The target was flavodoxin, with the sequence: MKKVVIVSGTVFGTSEEVAYAAEEMLQAQGIDVEYNNRVTYQQLAASEAEVLLVVTSTTGMGELPGALNVLVHELQDMPPQWAIKQGAIIALGDASYGETFCAGGEQVREMFAELGITELQPMLRLDGSATVTPELDAVPWIEQLISLLQA

The starting design was an 86-residue minibinder: SRLLHLIKNLYEELKELLEEDPGHQDRIVIVMLRIQEAFGGELEQKYVDMIERLKKKKENGIPLSEQDNKDAIDFSEYIKEKIAQQ

Modelled complex:
């Protein structure tokens, strides 16, 4: 069974709530999962995980939230030697910003491509201007991820 | 607790929207609905009624009025006080 590490990027905590839901669902299926909402480059680079799940919002300027932005740049500048070969992305956005909708998730996808991380399924896009329960809206996508991890 | 942490985060988001970005009216309504959901029916009825009225405006594409914004600000102060009672 592949080990999963979850990393999040948030401005106001919504990505954390979705990440907690993903962690709970994976744990309930017996999947070895660790969620660290304050992971450093060194901690992630030393991870034994084989799968990286990123749950991130986008700032109003179209950027990744602060600490995750720094981490992504560090990973791009100093690609680690690690077991992570697969990944998945849950992107939170706000459709009222239009052009920058889920741009944070797109930046993570670009990092995945640069690091040779294969997406297990297409990125999930959640609209913070439309959803009251993003953690519930993510459930079908997370169920599909679980089936792919167990396949 | 994780629920209290969620409520505090939603309150901070609502406050920032109302102070810095009141033009994001759909987001304001969604955040108020999320706060209502997190409290699980413990809010005073006048706020529940106001939130449902604003929800209907959002569903129908009707902009929030100046009074609606004042009502949202009053709601944010109410939530601030409920958080402080924890």

The structures and binding outcomes described here were all predicted by computation, not measured.

## Variant 1: E13L

In the binder's first helix, E13 lay against F12 of the target. Replacing it with leucine lowered computed binding, and the starting design remained the running best. The variant could not be placed reliably on the target, so its contacts are unknown. An aromatic neighbour was apparently not enough to make a hydrophobic residue suitable here.

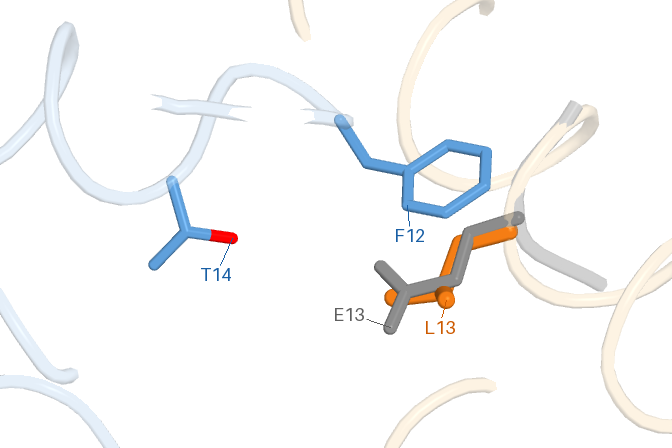
The E13L substitution, with the old side chain in gray, the new one in orange and target residues F12 and T14 in blue. The close-ups each come from a single predicted structure, whose polar contacts are dashed; the discussion ignores those that don't recur across predictions.

## Variant 2: R27L

R27, in the second helix, formed a salt bridge with target D94 and rested against G128. With leucine in its place, the design ranked far lower and was set aside. No dependable binding arrangement emerged. Leucine has neither arginine's reach nor its charge and hydrogen-bond donors, any of which may matter beside these polar target loops.

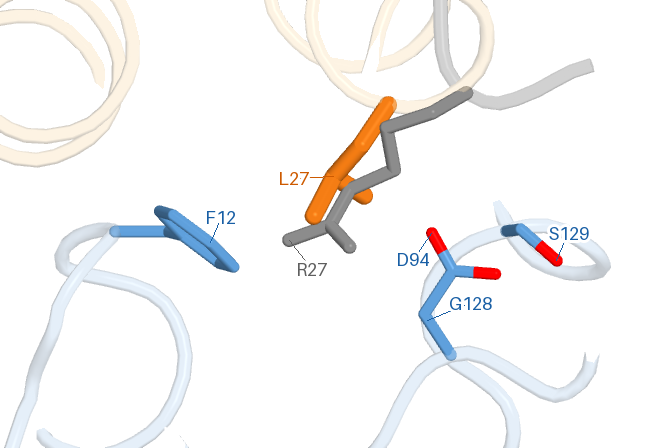
R27L, shown with target residues F12, D94, G128 and S129.

## Variant 3: E13F

Binder E13, the neighbour of target F12, was next changed to phenylalanine. Computed binding went down, and glutamate was retained. The placement of the binder was again uncertain, giving no evidence that the two rings stacked. Since both an aliphatic and an aromatic replacement ranked lower, this position probably prefers a polar or charged side chain.

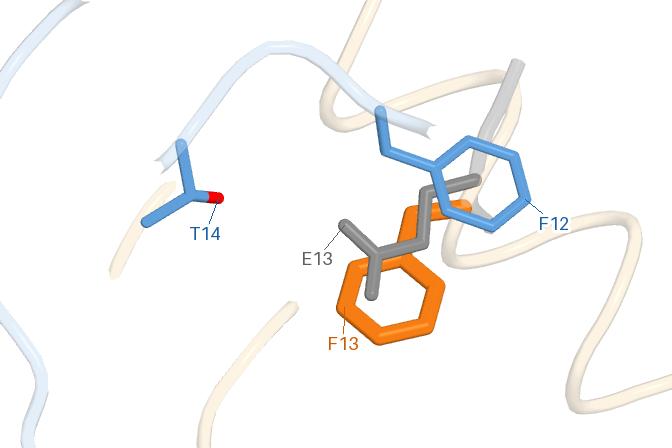
E13F, shown with target residues F12 and T14.

## Variant 4: E16W

One helical turn further along, the binder's E16 also touched target F12 and was replaced by tryptophan. This variant ranked higher and became the running best.

W16 still lay against F12, and its broad indole ring plausibly covered the phenyl group better than glutamate had. Elsewhere, binder R27 exchanged its salt bridge with D94 for a hydrogen bond to the backbone of G128, while binder R34 lost a hydrogen bond to T14 and gained a salt bridge with E135. These shifts may also have contributed.

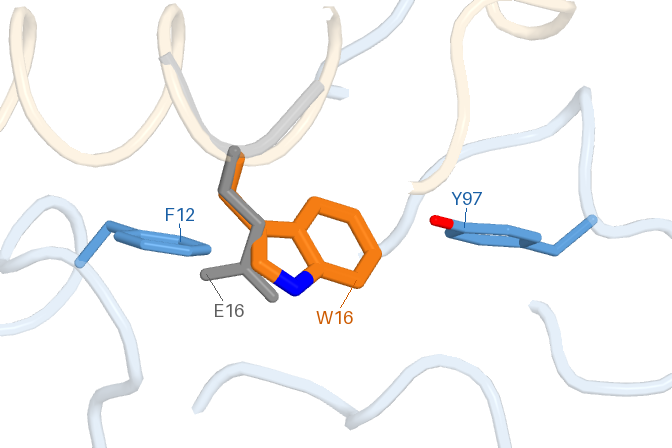
Binder substitution E16W, shown with target residues F12 and Y97.

## Variant 5: L6M

Methionine was substituted for L6, a first-helix residue in contact with target E17. Computed binding went up, and L6M was carried forward alongside E16W. M6 touched the same glutamate, so the contacts alone do not explain the gain. A flexible, polarizable side chain may settle beside a charged residue more easily than leucine does.

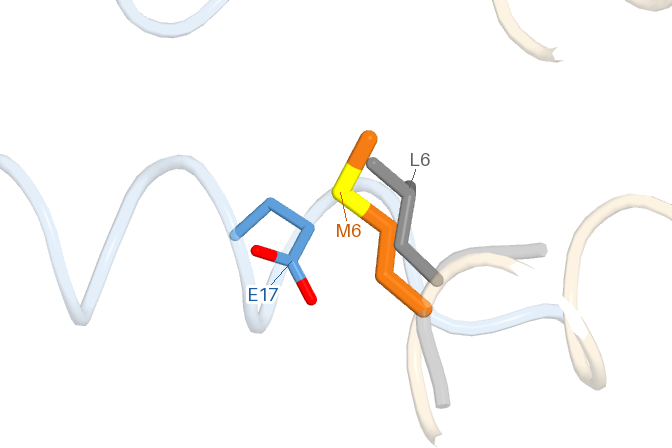
L6M, shown with target residue E17.

## Variant 6: N69M

N69, in the binder's fourth helix, had no persistent contact with the target. Changing it to methionine left the ranking about level with the running best, and the substitution was not kept. M69 did not engage the target either, consistent with a position outside the interface.

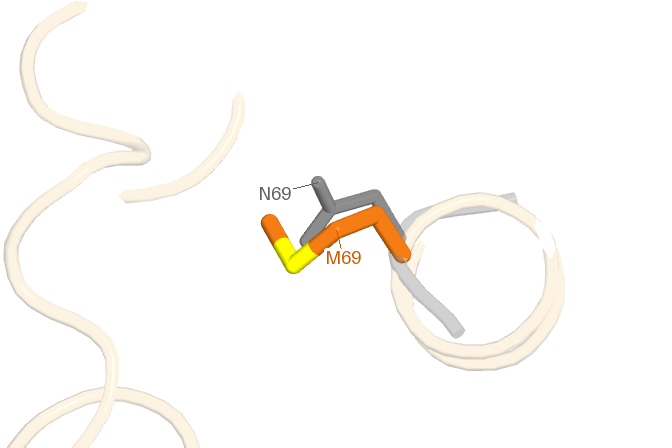
N69M, with no target residue near enough to be drawn.

## Variant 7: R2M

Near the binder's amino terminus, R2 leaned on target Y20 and formed a salt bridge with E24. Its replacement by methionine sent computed binding down sharply, so arginine stayed. M2 preserved the contact with Y20 but could not pair with the glutamate. This suggests that the charge interaction supplied much of arginine's contribution, and that covering the tyrosine was insufficient.

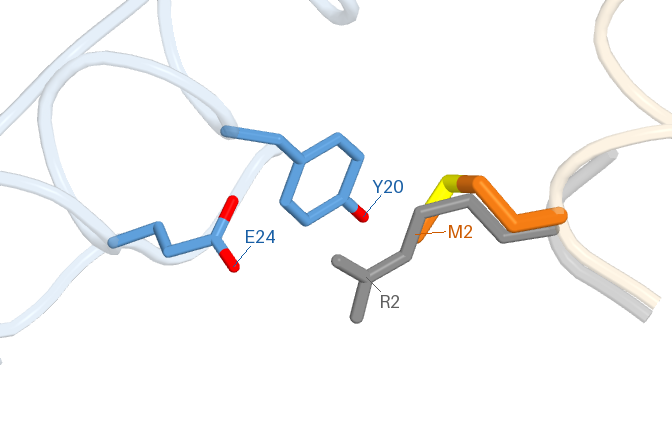
R2M, shown with target residues Y20 and E24.

## Variant 8: E37L

E37, a second-helix residue without a stable target contact, was changed to leucine. The design ranked higher, and E37L joined E16W and L6M in the running best.

L37 only grazed target T133, which seems too little to account for the gain. Removing a negative charge near an acidic target surface may have helped, as may leucine's strong tendency to form helices, but neither explanation was tested separately.

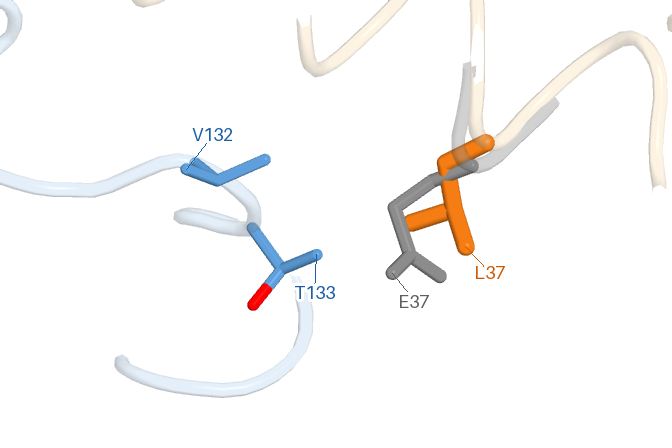
E37L, shown with target residues V132 and T133.

## Variant 9: I30L

From the second helix, I30 nestled against target loop residues S129, A130, T131 and V132. Exchanging it for its isomer leucine produced a large drop in computed binding, and isoleucine was kept.

L30 reached S129, A130 and V132 but not T131. Hydrogen bonds from binder R27 to T14 and from binder K58 to the S129 backbone also disappeared. With size and hydrophobicity almost unchanged, shape was the likely cause: moving the branch point outward may have altered how the helix sat against the loop.

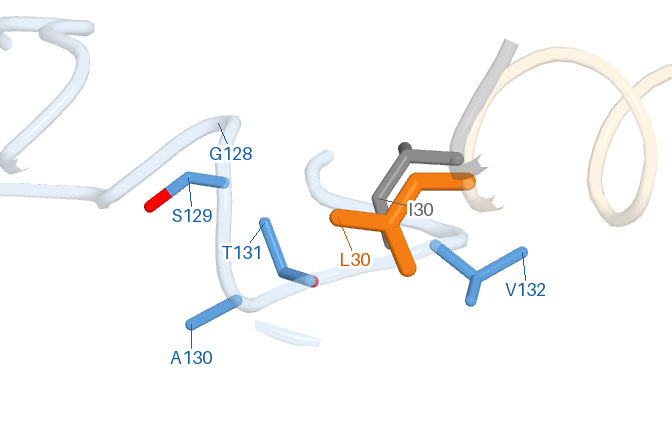
I30L, shown with the target loop from G128 to V132.

## Variant 10: K58F

K58, in the third helix, donated a hydrogen bond to the backbone of target S129. The phenylalanine variant ranked lower and was dropped. F58 merely brushed S129, and binder H24 lost both its packing against D94 and its hydrogen bond to Y97. A phenyl ring cannot replace lysine as a donor, which probably loosened this polar part of the interface.

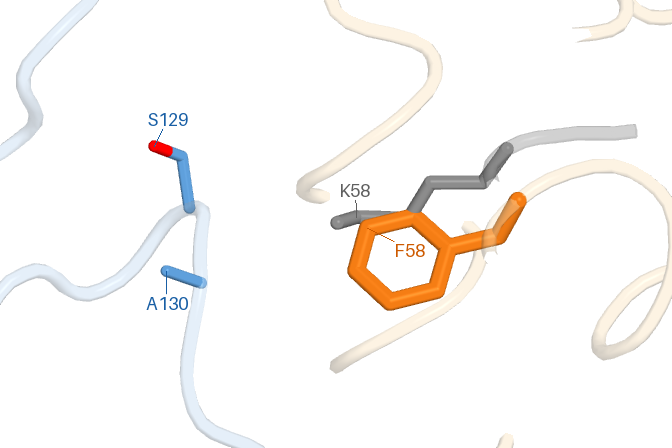
K58F, shown with target residues S129 and A130.

## Variant 11: H24D

In the running best, the binder's loop residue H24 formed hydrogen bonds with target D94, S96 and Y97, and also lay against D94 and Y97. Substituting aspartate made little difference to computed binding, and histidine was retained.

D24 kept the bond to S96 but brought a like charge close to D94. Binder R27 traded its bonds to T14 and G128 for a salt bridge with D94 and contact with S129. Binder R34 regained its bond to T14, while binder E12 left F12. This reorganization may have offset the loss of histidine's interactions.

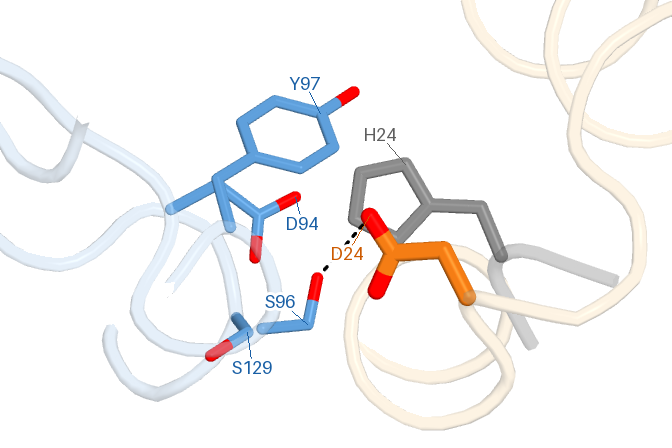
H24D, shown with target residues D94, S96, Y97 and S129.

## Variant 12: I30V

Binder I30, which spanned the target loop from S129 to V132, was shortened to valine. The variant ranked about the same, leaving the running best unchanged.

V30 touched only S129, so the extent of contact, including that with T131, could not readily explain leucine's earlier penalty. Valine and isoleucine both branch at the beta carbon, whereas leucine branches one carbon further out. Shape close to the backbone therefore seemed to matter more than coverage of the loop.

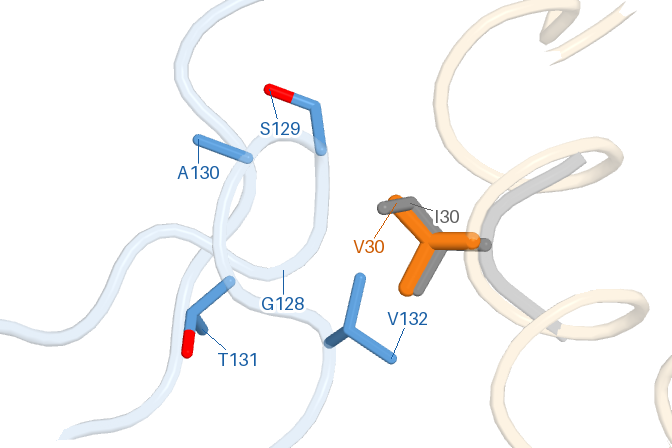
I30V, shown with the target loop from G128 to V132.

## Variant 13: R2E

This substitution reversed the charge of binder R2, the partner of target Y20 and E24. Computed binding fell steeply, and the variant was discarded.

E2 made no lasting contact with the target, probably because E24 repelled it. Binder R34 gained a salt bridge with E17, but binder E12 parted from F12 and binder R27 lost its bond to T14. Together with R2M, the result pointed to a need for positive charge at position 2.

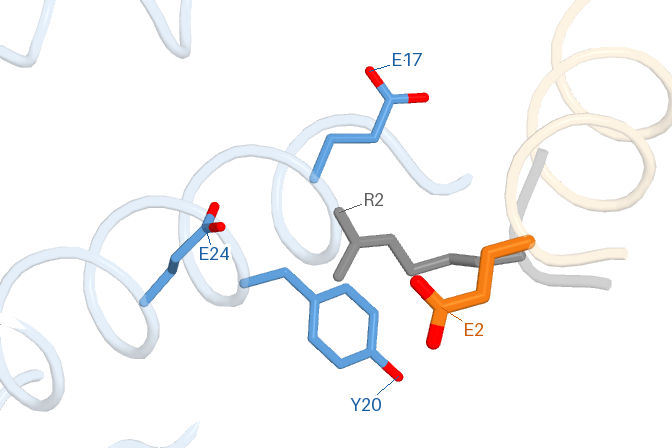
R2E, shown with target residues E17, Y20 and E24.

## Variant 14: M6N

Binder M6, which rested on target E17, was replaced by the smaller, polar asparagine. Computed binding held roughly steady, and methionine remained in the running best. N6 maintained the contact with E17. Methionine's advantage over leucine was thus unlikely to come from hydrophobic burial, and either flexibility or polarity may suit a position next to this glutamate.

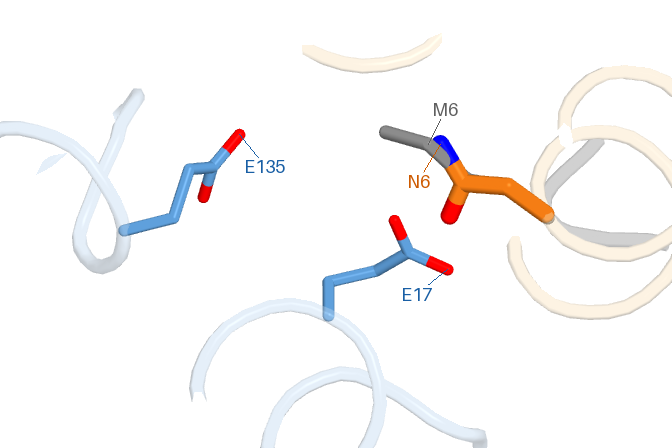
M6N, shown with target residues E17 and E135.

## Variant 15: M6L

With E37L now present, binder M6 beside target E17 was returned to the original leucine. The reversion ranked lower, in agreement with the earlier comparison, and was not adopted.

L6 still touched E17. However, binder R34 exchanged its salt bridge with E135 for a hydrogen bond to T14, and binder R27 left T14, pairing with D94 and resting on G128. Leucine may therefore act through a small shift across the interface, although these contacts do not establish the cause.

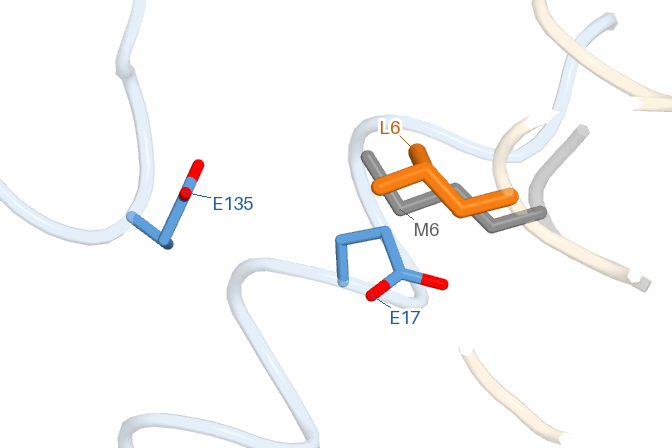
M6L, shown with target residues E17 and E135.

## Variant 16: L33M

L33, in the second helix, sat against target V132 and was changed to methionine. The ranking was essentially unaltered, so leucine stayed. M33 met the same valine, suggesting that either nonpolar side chain could supply this small hydrophobic contact.

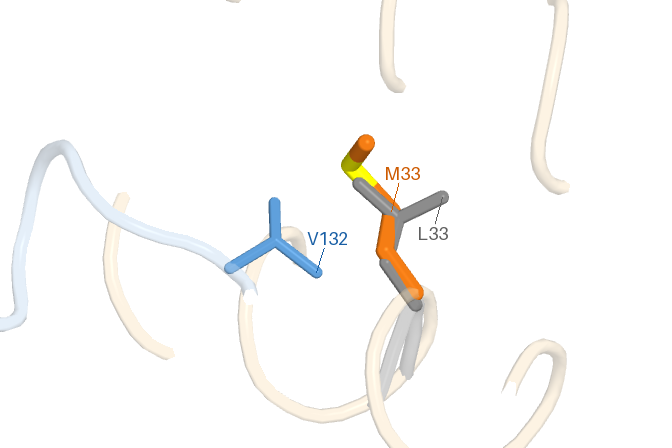
L33M, shown with target residue V132.

## The final design and the target's preferences

The best design overall carried L6M, E16W and E37L. It ranked far higher than the starting design, and its interface was predicted with confidence. Its sequence was: SRLLHMIKNLYEELKWLLEEDPGHQDRIVIVMLRIQLAFGGELEQKYVDMIERLKKKKENGIPLSEQDNKDAIDFSEYIKEKIAQQ

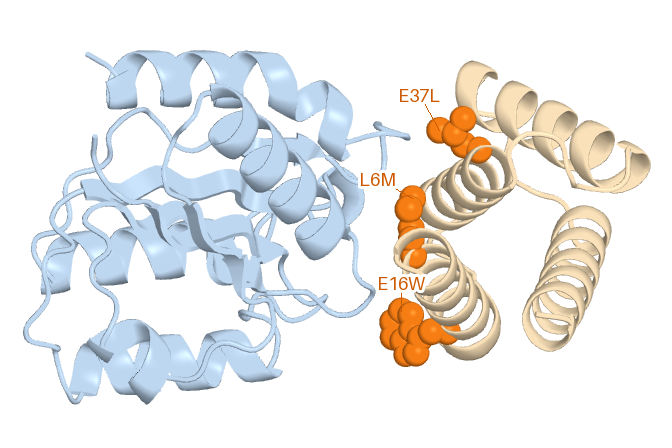
The final complex, with the target in pale blue, the binder in pale orange and the substituted side chains M6, W16 and L37 as orange spheres.

Along the binder's first helix, the predictions favored arginine at position 2, where it could both lie on target Y20 and pair with E24. Methionine or asparagine suited position 6, beside target E17. Target F12 was surrounded by binder N9, E12, E13 and W16, and the preference there depended on position: a large aromatic residue helped at 16, whereas glutamate outranked both hydrophobic alternatives at 13.

Against the target loop from G128 to T133, the predictions favored a beta-branched residue at binder position 30, leucine or methionine at 33, and leucine over glutamate at 37. Basic binder residues flanked this patch, with R27 bonding to T14 and the G128 backbone, K58 to the S129 backbone, and R34, which was never varied, to E135 and the V132 backbone. Binder position 24 accepted either histidine or aspartate.

The changes most clearly to avoid were removal or reversal of the positive charge at position 2 and leucine at 27 or 30. Hydrophobic residues at 13, phenylalanine at 58 and leucine at 6 carried smaller penalties. Overall, predicted binding was strongest when well-fitting nonpolar side chains met target F12 and V132, while basic residues remained available for the target's acidic side chains and exposed loop backbone.